The target is the replication initiation protein RepC from Acetobacteraceae.

Target sequence: MTLTSPLRGFKAGPNFLLQLVPDLRDLCASSRPHEAELIEAVEMLTGSLGISSHAWRQACNVMGRYEAAVAVCVISAKSRKGKVRSAGGLLRAMIERHLDGTLALDRTLYGLASDLSTDRTYH

Starting nanobody, numbered sequentially along the chain: QVQLVESGGGLVQAGGSLRLSCAASGFTVSTRNMYWYRQAPGKEREWVAAILVLNGATEYADSVKGRFTISRDNAKNTVYLQMNSLKPEDTAVYYCYVLIKRKYWGQGTQVTVSA

The two are predicted to dock like this:
Amino acid sequence: MTLTSPLRGFKAGPNFLLQLVPDLRDLCASSRPHEAELIEAVEMLTGSLGISSHAWRQACNVMGRYEAAVAVCVISAKSRKGKVRSAGGLLRAMIERHLDGTLALDRTLYGLASDLSTDRTYH
Amino acid sequence: QVQLVESGGGLVQAGGSLRLSCAASGFTVSTRNMYWYRQAPGKEREWVAAILVLNGATEYADSVKGRFTISRDNAKNTVYLQMNSLKPEDTAVYYCYVLIKRKYWGQGTQVTVSA
């Protein structure tokens, strides 16, 4: 099986990512930012997550810039739920799974999308 | 300190052209992605055009593709928006924008396109 996008056709557009990671709203210029602007905002988010600039650049090189941004958004969403001990460690593990062809961000994103629709009463 | 100053707006008839300028200080325009946004009365601010550090690529909102061109002059540290074939729907305040650890906006320049 050849390596493909970790999103595998999942539509992780800017509007979805802003819903998933509300902190991005304060870093973006509008509710419908350009993808490059969204990537810049996510890069800034890595600082607050404790993800090093080196790890971020490695993710971009391995996965692609937009895909790396989506991975960090997933980490952020999980971290808000108390499910992440090390954001940098999780990103490194995602890079390794991508290289092995076992990273399934689309499955993770379907789960997170479902949680958003059923958890709208949760703060 | 970062500052953005837009100019070149005005009143123009439909079908006409204008060139907007965004003079930047406090950073070098070639080192950052730069954006034009616009806001029409009663509407949310919307993205119009981007010029990216990566390969100097330019990108446009569908509503302006083929009519607007973003460019930069590194010697003048200025970003431009050439607006051709203007329509009344292009009437808005136009802002240049950059993200450098925080959001920076210019004061905006009014573009009014009459029928």
């Amino acid at each position: 099986m050849t390596l493909t996008s970790p999103l595998r056709g999942f539509k992780a557009g800017p509007n979805f990512l802003l819903q998933l990671v509300p902190d991005l709203r304060d870093l973006c210029a509008s509710s419908r930012p350009h993808e490059a602007e969204l990537i810049e905002a996510v890069e800034m988010l890595t600082g607050s997550l404790g993800i090093s600039s080196h790890a971020w650049r490695q993710a971009c090189n391995v996965m692609g810039r937009y895909e790396a941004a989506v991975a960090v958004c997933v980490i952020s969403a999980k971290s808000r739920k108390g499910k992440v001990r090390s954001a940098g460690g999780l990103l490194r593990a995602m890079i390794e799974r991508h290289l092995d062809g076992t990273l399934a961000l689309d499955r993770t994103l379907y789960g997170l999308a479902s949680d958003l629709s059923t958890d709208r009463t949760y703060h | 300190q970062v500052q953005l100053v837009e100019s070149g707006g005005g009143l123009v008839q439909a079908g006409g052209s204008l060139r907007l300028s965004c003079a930047a200080s406090g950073f070098t325009v070639s080192t950052r992605n730069m954006y034009w946004y616009r806001q029409a009365p009663g509407k949310e601010r919307e993205w119009v055009a981007a010029i990216l550090v990566l390969n100097g690529a330019t990108e446009y909102a569908d509503s302006v593709k083929g009519r607007f061109t973003i460019s930069r002059d590194n010697a003048k540290n200025t970003v431009y928006l050439q607006m051709n074939s203007l329509k009344p729907e292009d009437t808005a305040v136009y802002y240049c924008y950059v993200l450098i650890k925080r959001k920076y906006w210019g004061q905006g320049t009014q573009v009014t396109v009459s029928a």

The structures and binding effects described here, however plausible, are computed predictions, not measurements.

Trial 1 changes the binder's Leu54 to Glu in CDR2 and Lys103 to Thr in CDR3. Leu54 has no lasting contact, while Lys103 hydrogen-bonds to the backbone of target Asp26 and Cys28 and rests against Leu27. How well does this variant bind?

Result: Probably less well than before. No reliable binding arrangement emerges, perhaps because threonine cannot reach that backbone. The starting nanobody remains the working design, on which changes are made until one improves it.

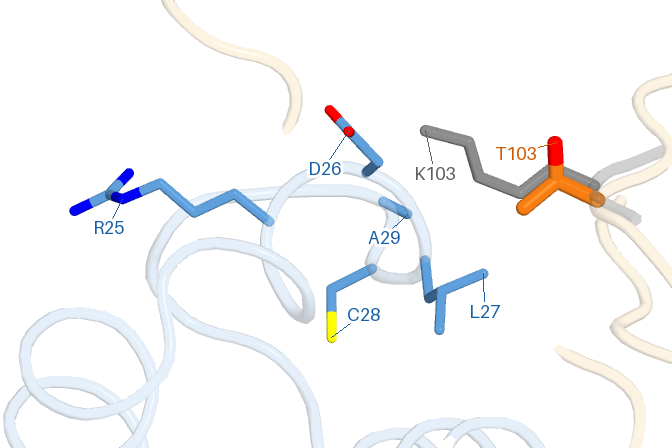
Binder Lys103 to Thr, with the old side chain gray, the new one orange and target Arg25 through Ala29 blue. The close-ups each come from a single predicted structure, whose polar contacts are dashed; the description keeps to bonds found in a majority of the models.

Trial 2 changes Leu99 to Ile and Lys101 to Thr in the binder's CDR3. Leu99 lies against target Glu40, Ala41 and Met44, while Lys101 only grazes Met44. What does this do to binding?

Result: It erodes predicted binding, and the binder cannot be placed with confidence. Isoleucine branches nearer the backbone and may fit the target helix poorly, though either change could be responsible.

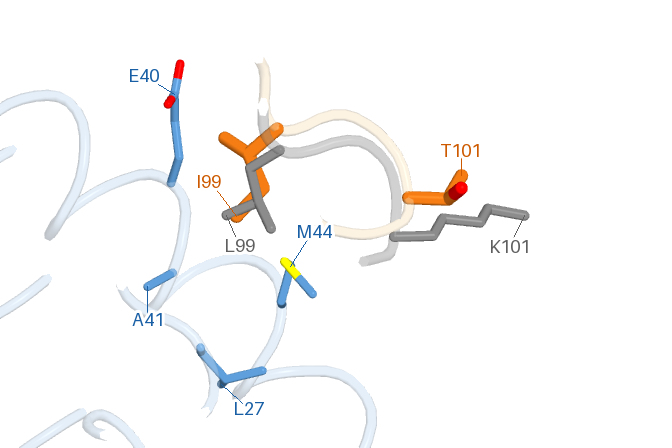
Binder Leu99 to Ile and Lys101 to Thr, with target Leu27, Glu40, Ala41 and Met44.

Trial 3 changes binder Leu99 to Val and Lys103 to Val, affecting contacts with both the target helix around Ala41 and the stretch from Asp26 to Cys28. Where does the variant land relative to the working design?

Result: Far below it in predicted binding, with no dependable pose. Valine is probably too short at one or both sites, and its side chain cannot form hydrogen bonds.

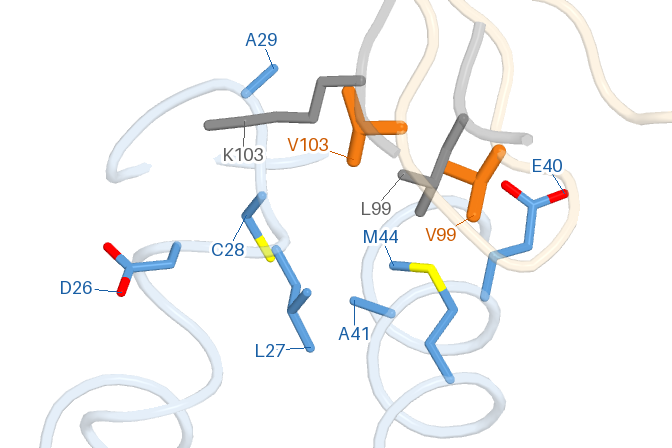
Binder Leu99 to Val and Lys103 to Val, with target Asp26 through Ala29, Glu40, Ala41 and Met44.

Trial 4 changes Tyr97 to Arg and Leu99 to Ser in CDR3. Tyr97 covers target Ala29 and Glu37, near Leu99's patch on the helix. Would the binder bind better or worse?

Result: Much worse, the prediction suggests. The complex is left uncertain, plausibly because two packing side chains give way to highly polar ones.

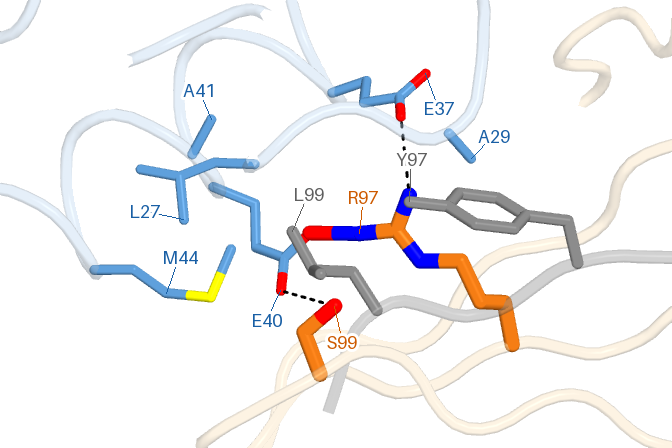
Binder Tyr97 to Arg and Leu99 to Ser, with target Ala29, Glu37, Glu40, Ala41 and Met44.

Trial 5 changes only binder Leu99 to Tyr, at the contact with target Glu40, Ala41 and Met44. How does binding compare with the working design's?

Result: It is predicted to be far weaker, and no clear pose forms. A bulky aromatic ring may not fit where leucine does.

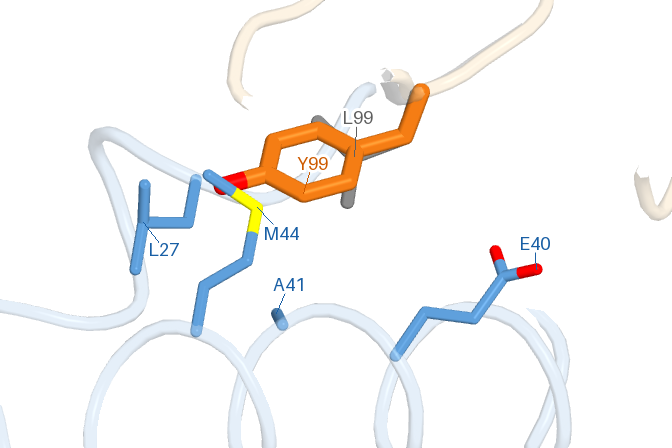
Binder Leu99 to Tyr, laid onto the earlier design's pose, with target Leu27, Glu40, Ala41 and Met44.

Trial 6 changes Asn33 to Arg in the binder's CDR1. Asn33 touches target Glu40 and hydrogen-bonds to it. Can you order this variant without worrying about losing binding?

Result: No, predicted binding drops sharply, and the binder's position becomes unclear. Arginine complements glutamate in charge, but may be too long for such close quarters.

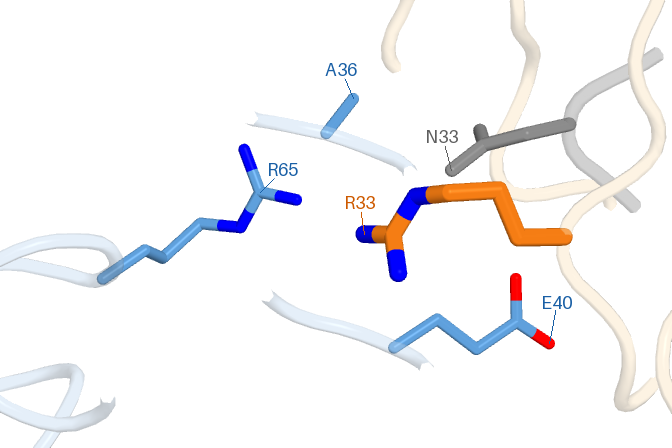
Binder Asn33 to Arg, with target Ala36, Glu40 and Arg65.

Trial 7 changes binder Lys103 to Gln. The lysine lies along target Leu27 and bonds to the backbone on either side. How well does the binder bind now?

Result: Less well than before, by prediction. Glutamine keeps both backbone bonds, and binder Arg45 gains one to the backbone of target Ala29, but the Leu27 packing disappears. Lysine's long hydrocarbon stem, or its charge, seems to matter too.

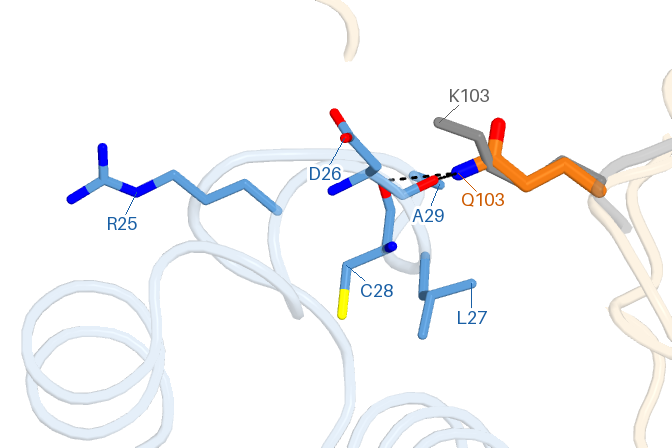
Binder Lys103 to Gln, with target Arg25 through Ala29.

Trial 8 changes Tyr35 to Phe in CDR1 and Ala50 to Pro in CDR2. Tyr35 presses against target His34 and Glu37 and hydrogen-bonds to Glu40 and the Glu37 backbone; Ala50 has no consistent contact. How does binding change?

Result: Predicted binding gets a boost, and both changes enter the working design. Phe35 keeps the packing without the hydrogen bonds, Pro50 meets target His34, and binder Trp47 now reaches target Pro33. The added packing may outweigh the lost bonds, though this trial cannot separate the changes.

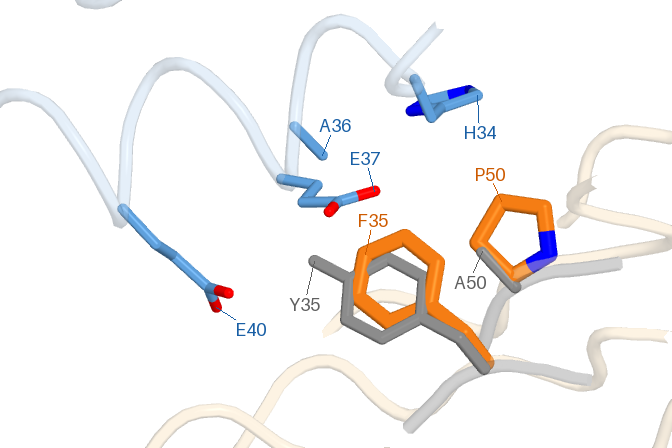
Binder Tyr35 to Phe and Ala50 to Pro, with target His34, Ala36, Glu37 and Glu40.

Trial 9 changes binder Lys103 to Thr by itself, at the contact with target Asp26, Leu27 and Cys28. Where does it land relative to the working design?

Result: Far below it in computed binding. Threonine touches target Leu27 but loses both backbone bonds, the likely cause. Binder Arg45 and Tyr97 gain bonds to the target backbone at Ala29 and Leu27 respectively, and binder Leu99 gains packing against target Ala41, apparently without compensating.

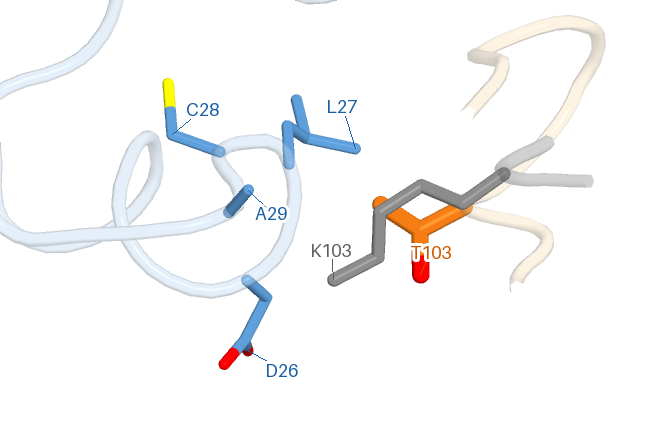
Binder Lys103 to Thr, with target Asp26 through Ala29.

Trial 10 changes binder Phe35 to Leu and Tyr97 to Ile. Both rings lean on target Glu37, the first also touching His34 and the second Ala29. Would binding be better or worse?

Result: Much worse, as modelled, with no trustworthy pose. Smaller branched side chains probably cannot replace the broad face of one or both rings.

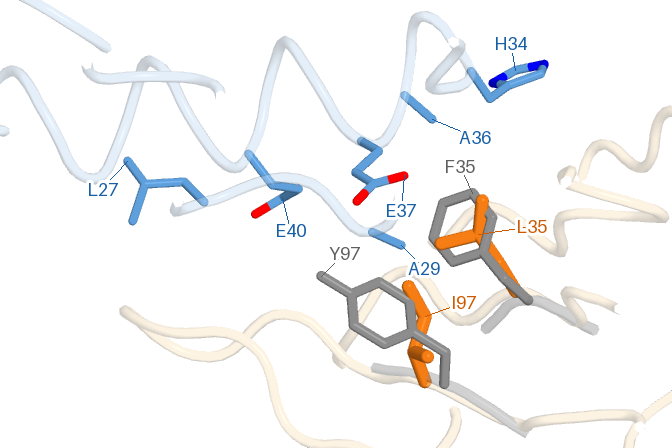
Binder Phe35 to Leu and Tyr97 to Ile, with target Ala29, His34, Glu37 and Glu40.

Trial 11 changes binder Lys101 to Asn, at a CDR3 position that just brushes target Met44. How does the variant bind compared with the working design?

Result: It is predicted to bind more tightly, so Asn101 is carried forward. Its contact with target Met44 is equally marginal, and the contacts do not explain the gain.

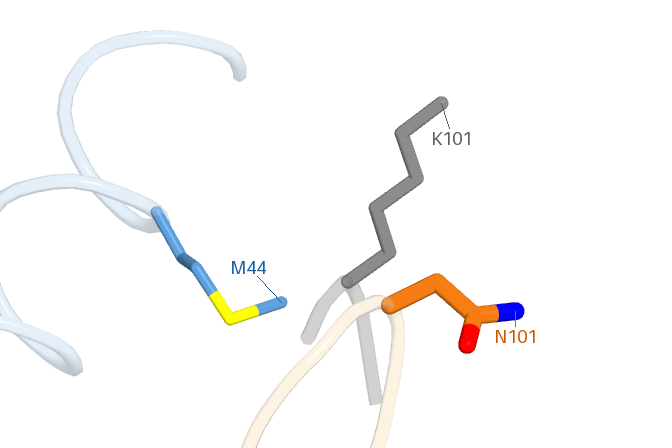
Binder Lys101 to Asn, with target Met44.

Trial 12 changes binder Phe35 to Tyr and Leu54 to Glu. Phe35 sits against target His34 and Glu37, while Leu54 has no regular partner. Can you order this variant without fear of losing binding?

Result: Yes, binding is expected to improve, and both changes are kept. Tyr35 packs against target Glu37, though no longer His34, and regains its bonds to Glu40 and the Glu37 backbone. Binder Glu54 makes no stable contact. The restored hydroxyl is a plausible reason, but neither change is isolated.

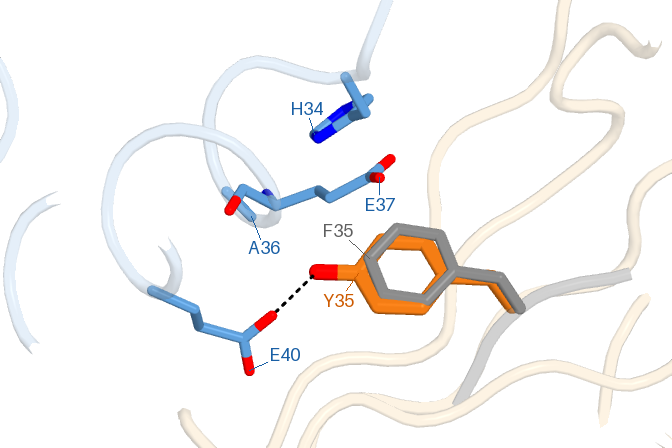
Binder Phe35 to Tyr, with target His34, Ala36, Glu37 and Glu40.

Trial 13 changes binder Asn33 to Arg and Leu99 to Trp. Both old residues contact target Glu40, and the leucine also meets Ala41 and Met44. How well does this binder bind?

Result: Probably far less well, with no convincing complex predicted. Both replacements are larger and may crowd the target helix, in keeping with trials 5 and 6.

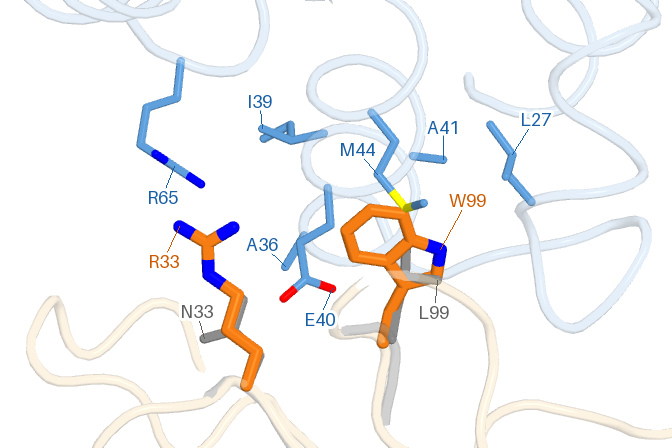
Binder Asn33 to Arg and Leu99 to Trp, laid onto the earlier design's pose, with target Ala36, Glu40, Ala41 and Met44.

Trial 14 changes binder Pro50 to Ala, where the proline ring rests on target His34. What happens to binding?

Result: Modelled binding erodes. Alanine loses that contact, and binder Trp47 loses target Pro33. This isolates a benefit of proline, probably from filling space beside the target loop and helping to position the tryptophan.

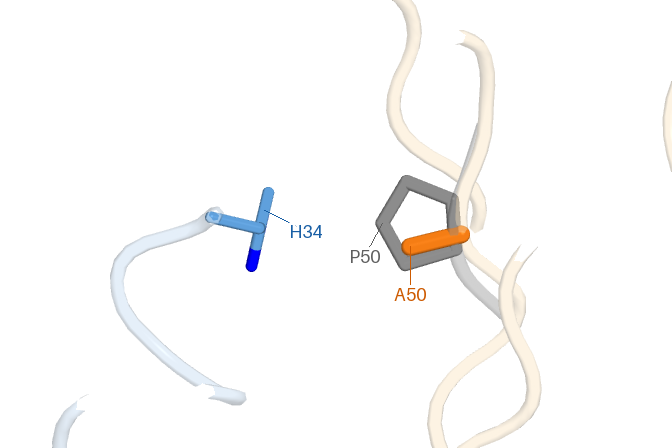
Binder Pro50 to Ala, with target His34.

Trial 15 changes binder Pro50 to Tyr and Leu99 to Val. The proline touches target His34, and the leucine Glu40, Ala41 and Met44. Where does this variant stand against the working design?

Result: Far below it in predicted binding, without a well-defined pose. Tyrosine may be too large, valine too short, or both.

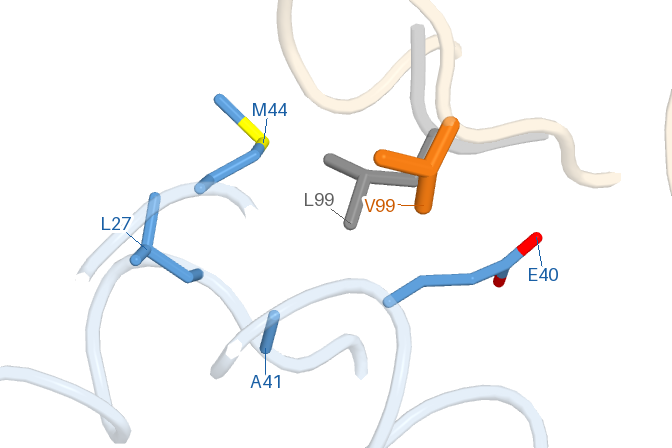
Binder Leu99 to Val, laid onto the earlier design's pose, with target Leu27, Glu40, Ala41 and Met44.

Trial 16 changes Tyr97 to Arg and Ile100 to Lys in CDR3. Tyr97 lies over target Ala29 and Glu37, and Ile100 skims target Met44. Would the binder bind better or worse?

Result: Far worse, according to the prediction. Arg97 keeps the packing, forms a salt bridge with target Glu37 and bonds to the Leu27 backbone, while binder Tyr37 gains packing against target Glu37. However, binder Lys103 loses its contact with target Leu27 and its bond to Cys28. That disturbance, or the cost of burying a charge, may outweigh the gains, and Lys100 could also contribute.

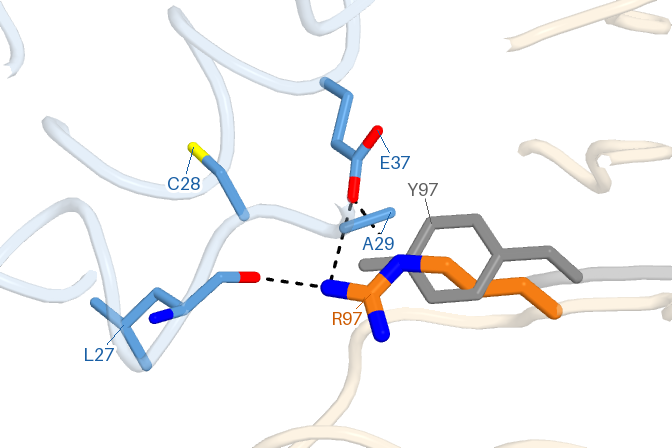
Binder Tyr97 to Arg, with target Leu27, Cys28, Ala29 and Glu37.

Trial 17 changes binder Tyr35 to Lys and Tyr97 to Asp. Both tyrosines contact target Glu37, the first also bonding to Glu40 and the second covering Ala29. How does binding compare with the working design's?

Result: It is computed to be much weaker. The binder sits differently, with Lys35 bonding to the backbone of target Asp26 and Cys28, and binder Asp97 finding no steady partner. Replacing both rings with charges probably undoes the original fit.

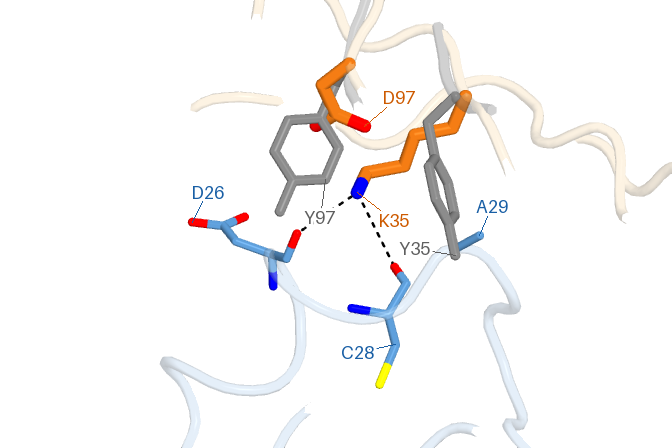
Binder Tyr35 to Lys and Tyr97 to Asp, with the old binder laid onto the new pose beside target Asp26, Cys28 and Ala29.

The best design overall comes from trial 12 and is predicted to bind far better than the start. It carries Ala50 to Pro, Leu54 to Glu and Lys101 to Asn.

Final sequence: QVQLVESGGGLVQAGGSLRLSCAASGFTVSTRNMYWYRQAPGKEREWVAPILVENGATEYADSVKGRFTISRDNAKNTVYLQMNSLKPEDTAVYYCYVLINRKYWGQGTQVTVSA

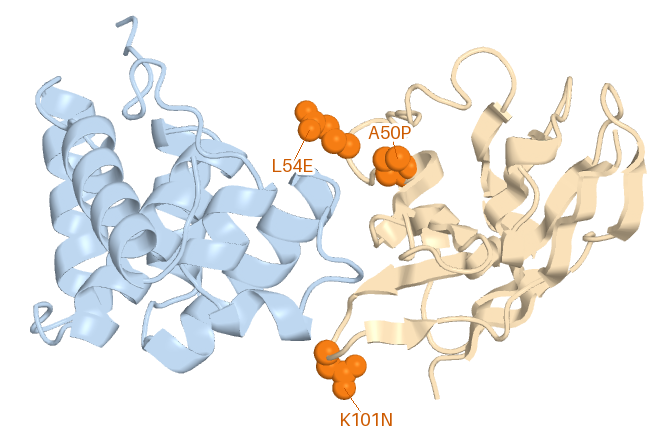
The whole final complex, with the target pale blue, the binder pale orange and side chains that differ from the start as orange spheres.

Against the target helix from Ala36 to Met44, the predictions favor snug, uncharged binder side chains: a small hydrogen-bonding Asn33, aromatic rings at 35 and 97, and leucine at 99. For target Asp26 through Cys28, they favor binder Lys103, which combines backbone bonds with packing. At target Pro33 and His34, they favor binder Pro50 beside Trp47. Binder Tyr37, Glu44, Leu52, Glu59 and Trp105 complete the modelled interface but are untested. At its edge, Asn101 is favored for unclear reasons, and Glu54's own contribution is unknown.

The predictions argue against shortening binder Lys103 or enlarging Leu99, and against adding arginine merely because a target glutamate is near. Variants with other residues at 99, or without the rings at 35 and 97, also fare worse, although those changes always come in pairs.